Scientist: The target is an Asgard archaeal protein containing a CDC48 N-terminal subdomain: MPKEKRLRIFHDETAIAGELVIHTDLKDELEIKTKAEIVVAKRRFIFRVKTLKTIEEFKIFGNPEDLQSKGIQDNSIATIRAPIE

The starting design is a 73-residue minibinder: SEEEEEQELYELARFLLRAAKKTGNYSFVRAMLRRIARRSSPRGREIVRQHLRVLDKMEAKAAAERERRRRSQ

Folding the sequences together gives this model.
Amino acid sequence: MPKEKRLRIFHDETAIAGELVIHTDLKDELEIKTKAEIVVAKRRFIFRVKTLKTIEEFKIFGNPEDLQSKGIQDNSIATIRAPIE
Amino acid sequence: SEEEEEQELYELARFLLRAAKKTGNYSFVRAMLRRIARRSSPRGREIVRQHLRVLDKMEAKAAAERERRRRSQ
Repeated sequence: MPKEKRLRIFHDETAIAGELVIHTDLKDELEIKTKAEIVVAKRRFIFRVKTLKTIEEFKIFGNPEDLQSKGIQDNSIATIRAPIE
Repeated sequence: SEEEEEQELYELARFLLRAAKKTGNYSFVRAMLRRIARRSSPRGREIVRQHLRVLDKMEAKAAAERERRRRSQ
């Protein structure tokens, strides 16, 4: 069973559609490589992952239009984990 | 390291996009991003191209809002 966390996900206009931006330490903790799975209201979404050291460790950032098209609201609770094979 | 350089470039691009929105100087920031891309590796150029697409969307949104305000005057 992959490691997972419930964190708040935010709309970030500077983020690239199809990607999430997370802290490097969060990626390492969850053993995420290049992609992550987001679960919101029993729906699963796969995103490419970019990491930075200059952002908050317990926040997830994504493109507003991309997240909105998936029904993921700003500042909402999401589960993040490595994808299940 | 190459990974650190890519993270720094990603951070610089993010910063420039935010600066463009804050100042309204989209054309200046676009020129800066294009100059950075020309000096970058193939991966760096792709990172910058991705952010140039985001910049264009941000500019279009700003232009649409400006037109909407003009019409309501």

How does it sit?

Colleague: The binder's first helix runs along target residues D12 to T14 and K50 to T54, while its third meets target T14, I16 and E65. All structures and binding effects here are model predictions, so experiments might show otherwise.

Scientist: Binder R14 forms a salt bridge with target D12 and touches target T14 and L52. Does R14Y make the binder less sticky?

Colleague: Yes, it is predicted to be less sticky. Tyrosine hydrogen-bonds to target D12 and T14, but may not repay the lost salt bridge and hydrogen bonds lost elsewhere.

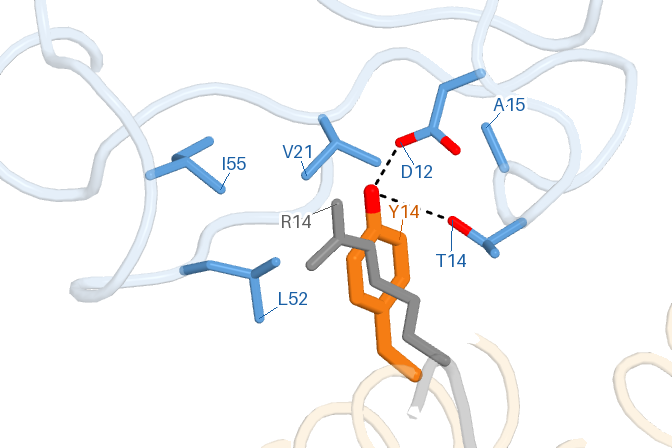
R14Y near target D12, T14 and L52, with the old side chain gray, the new orange and target residues blue. In every panel, a dashed line is a polar contact in that particular model; the discussion ignores those that don't recur across predictions.

Scientist: Binder V54, on the third helix, rests against target T14. Is V54N better, worse or equivalent?

Colleague: About equivalent in predicted binding, so valine stays. Asparagine bonds to the target backbone from E13 to A15, perhaps just offsetting the cost of shedding water.

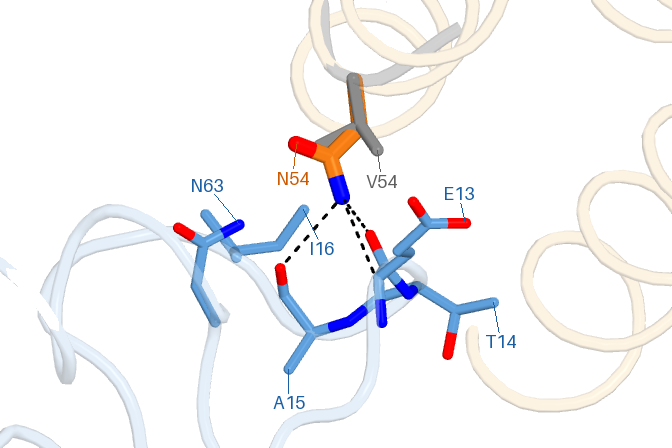
V54N beside target E13 to I16.

Scientist: Binder Y10 contacts target E19, V21 and K50, binder E11 target T54, and binder L17 target T14. Do Y10T, E11P and L17Y together weaken the interaction?

Colleague: Yes, severely, the model predicts, and no reliable pose emerges. Proline may disrupt the first helix, though its effect isn't isolated.

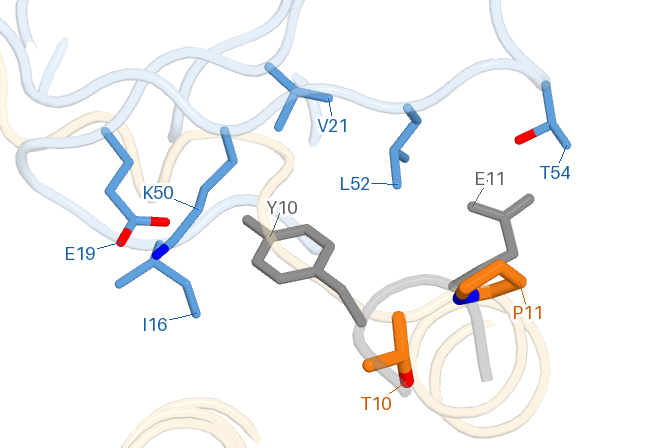
Y10T and E11P laid onto the earlier pose, near target E19, K50 and T54.

Scientist: Binder R18 and K21 form salt bridges with target D12 and E13 respectively, while binder R38, on the second helix, has no lasting contact. Would you anticipate weaker binding from R18Q, K21L and R38A?

Colleague: No, better binding is expected, making this the best design so far. Glutamine keeps arginine's contact with target T14, and leucine grazes target E13. Those salt bridges seem dispensable, but no single swap can take credit.

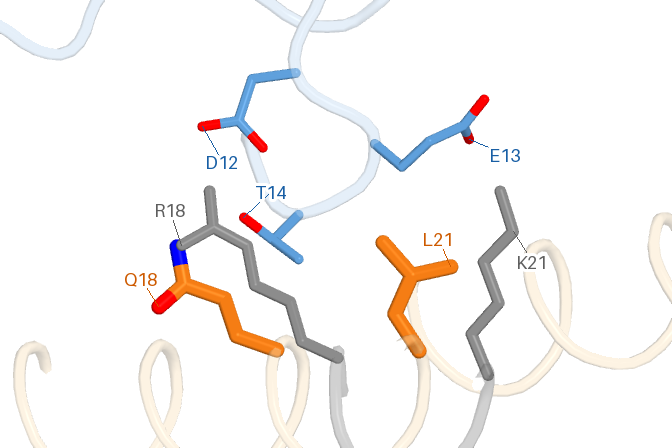
R18Q and K21L beside target D12, E13 and T14.

Scientist: In that design, binder Q7 bonds to target T51's backbone, and binder Q18 touches target T14. What is your verdict on Q7T with Q18W?

Colleague: Unfavourable; predicted binding drops sharply. Tryptophan still touches target T14, but threonine loses the backbone bond, possibly because it is too short.

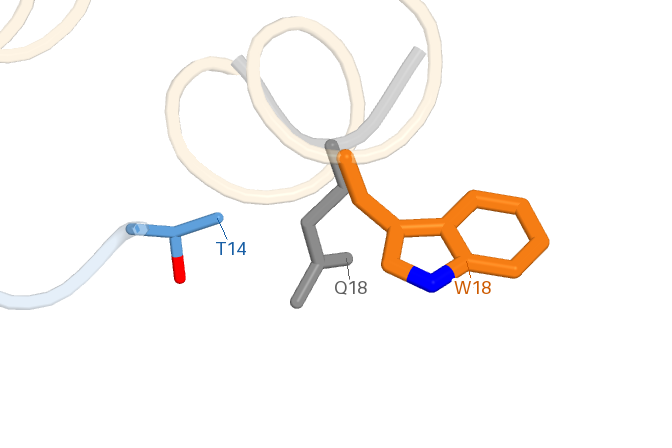
Q18W beside target T14.

Scientist: Does Q18K alone, at that same contact with target T14, make the binder less sticky?

Colleague: Yes, less sticky in the model. Lysine gains a salt bridge to target D12, but binder R14 loses contacts with target T14 and V21. The neighbouring positive charges may compete.

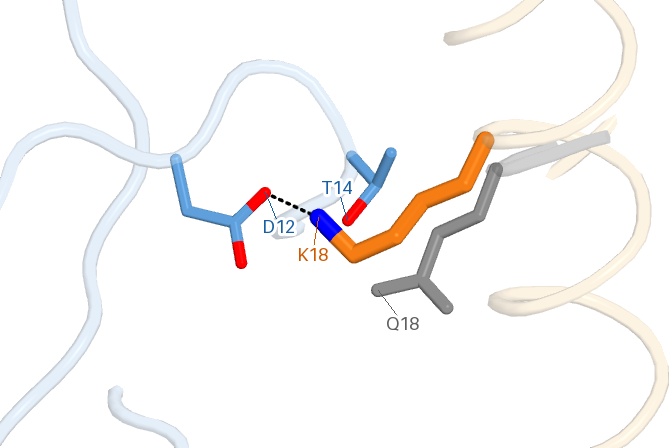
Q18K beside target D12 and T14.

Scientist: Binder E11 lies against target L52, and binder Q18 against target T14. How do you rate E11W with Q18Y?

Colleague: A far worse binder by prediction, with no dependable placement. One or both rings may be too bulky here.

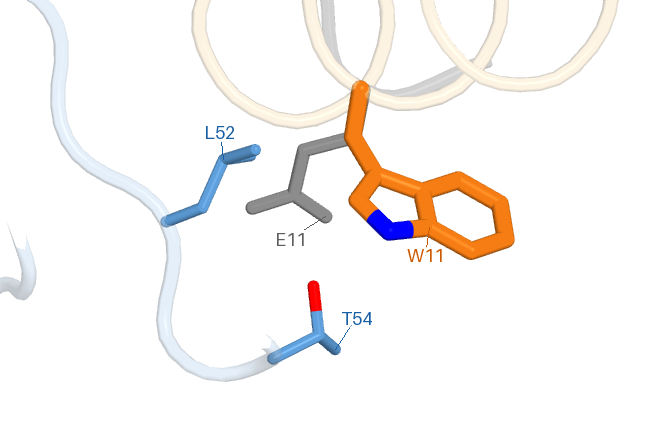
E11W near target L52 and T54.

Scientist: Binder R14 contacts target D12, T14, V21 and L52, binder Q18 meets target T14, and binder D56 has no stable partner. Do R14Y, Q18H and D56E weaken the interaction?

Colleague: Yes, the modelled interaction is much weaker. Both rings hydrogen-bond to target D12, but the salt bridge there disappears, as does one between binder K61 and target E13. Those losses may contribute.

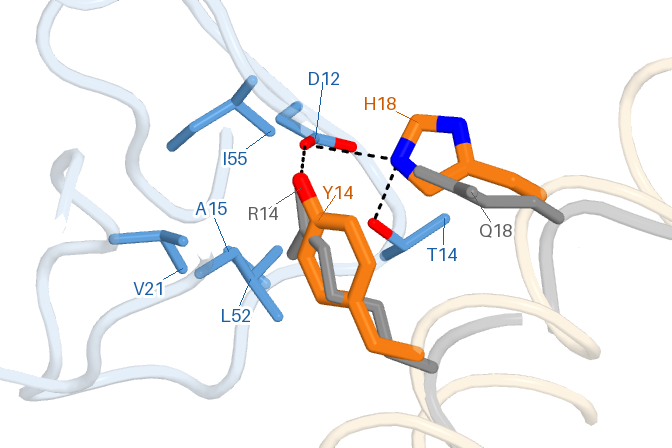
R14Y and Q18H near target D12, T14 and L52.

Scientist: Binder F15 has no steady target contact, and binder H51 leans on target I16. Would you expect F15A with H51F to bind less well?

Colleague: Yes, far weaker binding is anticipated. Alanine makes no lasting contact and phenylalanine still meets target I16, so these contacts explain little.

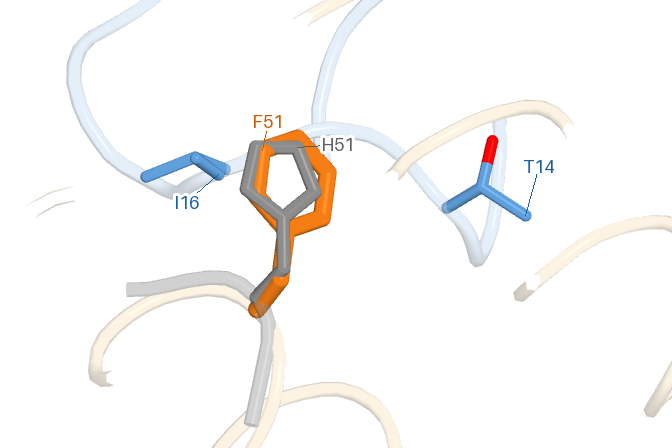
H51F from the double mutant, near target T14 and I16.

Scientist: And your verdict on H51F alone, against target I16?

Colleague: Strongly unfavourable for predicted binding, so this swap suffices to do harm. The contact persists, while binder Y10 shifts from target L52 toward target I16. Histidine's smaller, polar ring may seat the helices better.

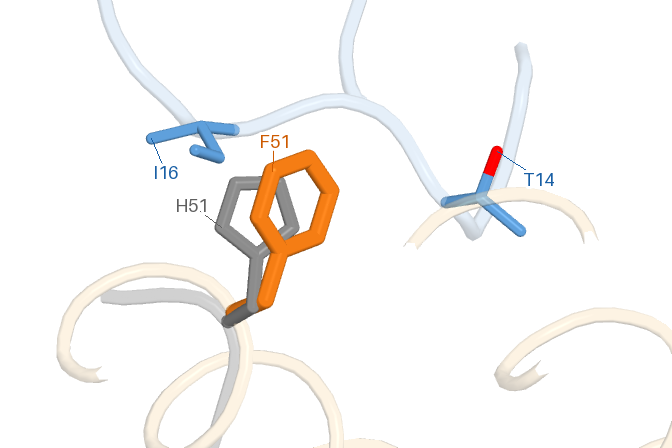
H51F alone, near target T14 and I16.

Scientist: Binder R14 still pairs with target D12, and binder Q50 only brushes target I16. Is the mutant with R14Y and Q50K less sticky?

Colleague: No, it is predicted to be stickier, and becomes the best design so far. Tyrosine bonds to target D12 and nestles against target T14, V21 and L52. Lysine lies on target I16, though near the like charge of target R48. The added packing may help, but R14Y alone hurt the starting design, so the difference could reflect Q50K or the swaps adopted earlier.

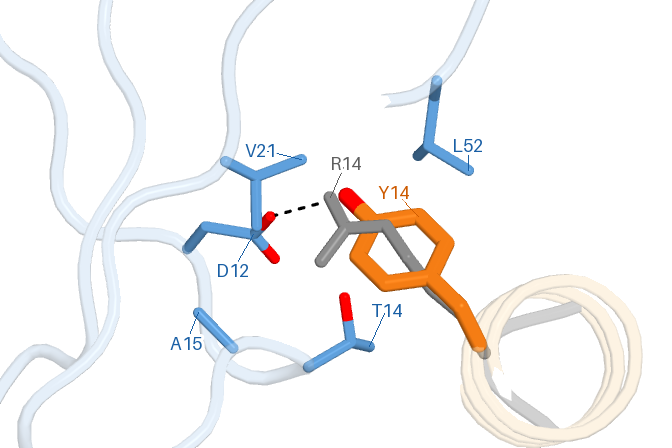
R14Y among target D12, T14, V21 and L52.

Scientist: Binder F15 now touches target T54, and binder M58 covers target E13 and T14. Is F15L with M58Q better, worse or equivalent?

Colleague: Far worse, as computed, with no trustworthy pose. Shrinking one hydrophobic side chain and making another polar may strip useful packing.

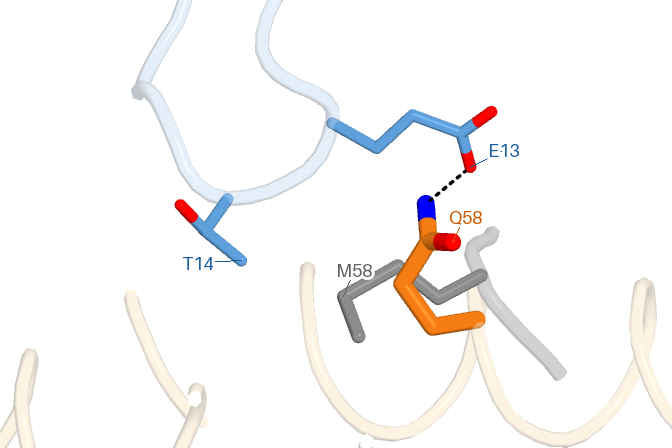
M58Q beside target E13 and T14.

Scientist: With binder F15 on target T54 and binder L17 on target T14, does F15Y plus L17F weaken the interaction?

Colleague: Yes, a large loss is predicted. The new tyrosine scarcely reaches target T54. Phenylalanine keeps touching target T14, but binder Y14 loses its packing there and its bond to target D12, suggesting crowding.

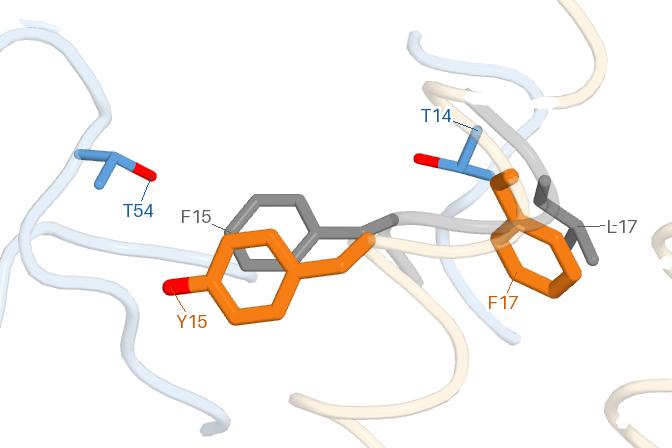
L17F and F15Y near target T14 and T54.

Scientist: Binder Y14 spans target D12, T14, V21 and L52, while binder H51 meets target I16. Would you anticipate weaker binding from Y14Q with H51F?

Colleague: Yes, much weaker binding is expected, and the pose is uncertain. H51F was already harmful alone, so glutamine's share is unclear.

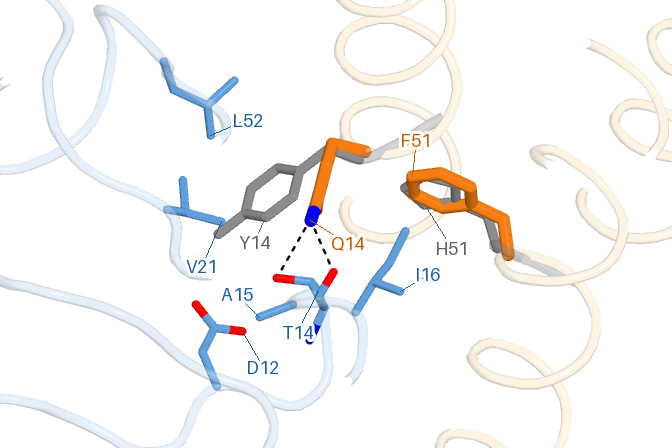
Y14Q and H51F near target D12, I16 and L52.

Scientist: What is your verdict on F15Y with H51V, at the contacts with target T54 and I16 respectively?

Colleague: Unfavourable; computed binding falls steeply, leaving no convincing pose. Valine suits helices poorly and cannot mimic histidine, though tyrosine's hydroxyl could also matter.

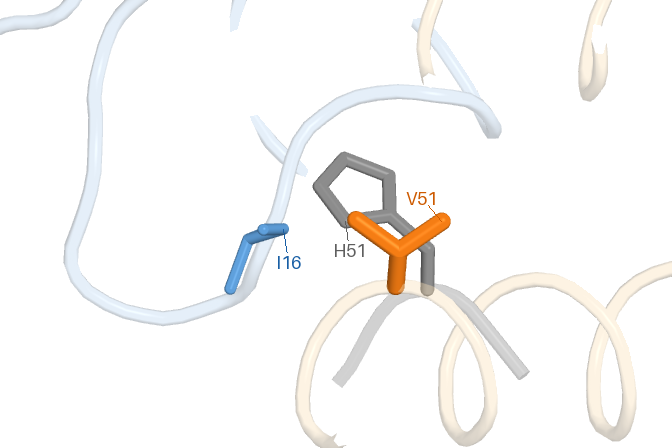
H51V beside target I16.

Scientist: Binder V54 now touches both target T14 and I16. Does V54N make this design less sticky?

Colleague: No, the prediction is stickier, so it joins the best design so far. Asparagine bonds to the backbone of target E13 and A15 and still touches target I16, while binder Y14 gains a bond to target T14. Similar backbone bonds brought no gain earlier, so the benefit probably depends on the surrounding swaps.

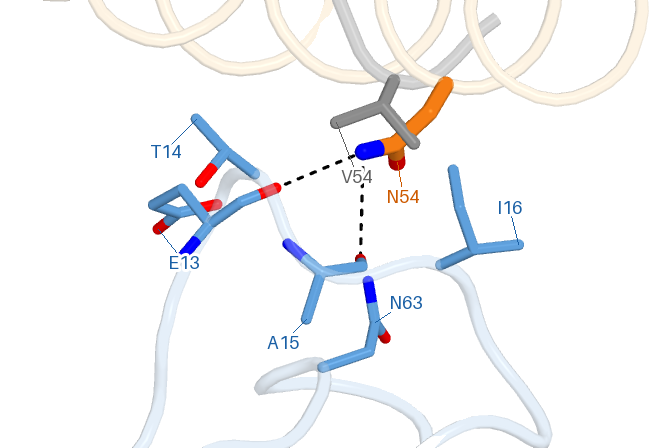
V54N near target E13, A15 and I16.

Scientist: Binder K61 forms salt bridges with target E13 and E65. How would you evaluate K61M?

Colleague: A worse binder in the model. Methionine merely skims target E65 and loses both bridges, suggesting that this acidic patch favours a positive charge.

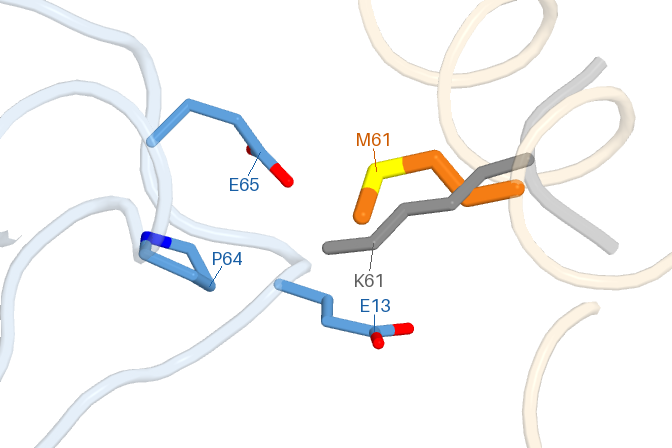
K61M near target E13, P64 and E65.

Scientist: Binder Q7 bonds to target T51's backbone, binder E11 touches target L52, and binder F15 touches target L52 and T54. Do Q7N, E11I and F15M weaken the interaction?

Colleague: Yes, greatly, by prediction. Isoleucine stays on target L52, but the shorter asparagine loses the backbone bond and methionine finds no steady partner. Either loss could matter.

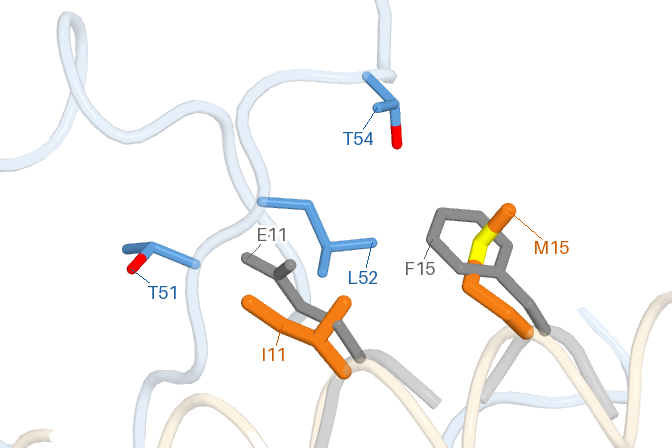
E11I and F15M near target T51, L52 and T54.

Scientist: Binder E11 and Q18 still meet target L52 and T14 respectively. Would you expect E11N with Q18Y to bind less well?

Colleague: Yes, far weaker binding is anticipated. Both new side chains keep those partners, so the contacts don't explain the drop.

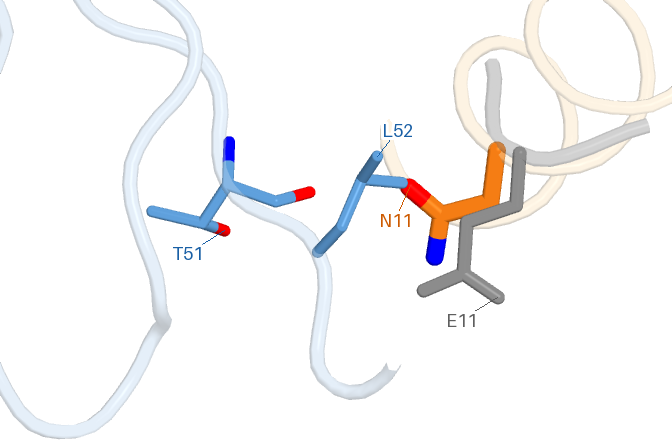
E11N beside target T51 and L52.

Scientist: Which design is best overall?

Colleague: The one carrying R14Y, R18Q, K21L, R38A, Q50K and V54N: SEEEEEQELYELAYFLLQAALKTGNYSFVRAMLRRIAARSSPRGREIVRKHLRNLDKMEAKAAAERERRRRSQ

It is predicted to bind far better than the start, with a confidently modelled interface.

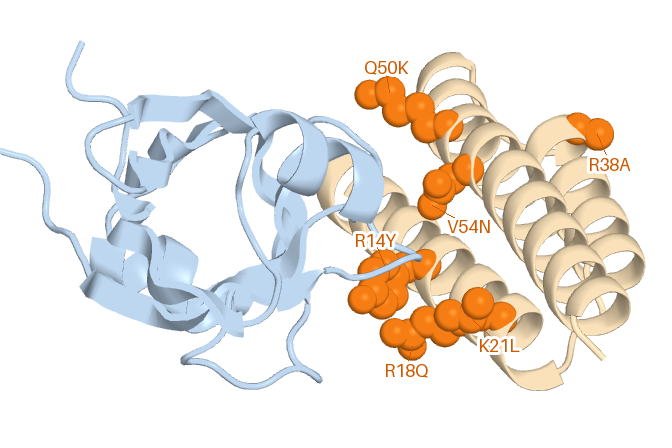
The final complex, with the target pale blue, the binder pale orange and changed side chains as orange spheres.

Scientist: So what does this target want from a binder?

Colleague: The predictions favour gripping the target's D12 to I16 loop with two helices. On the binder, that means an aromatic hydrogen-bond donor at Y14, a small amide reaching the target backbone at N54, a compact polar ring at H51, and hydrophobic support from L17 and M58. Binder Y14 and N54 appear in improved designs only alongside other swaps.

Along target K50 to T54, they favour keeping the binder's long Q7 amide, its E11 and its Y10 and F15 rings, though that evidence comes from combined swaps. Positive charge is favoured at binder position 61, facing target E13 and E65, whereas neutral glutamine beats lysine at binder position 18.

They argue against phenylalanine at binder position 51 and, less directly, against rings at binder positions 17 and 18, shorter side chains at binder position 7, and proline within the first helix.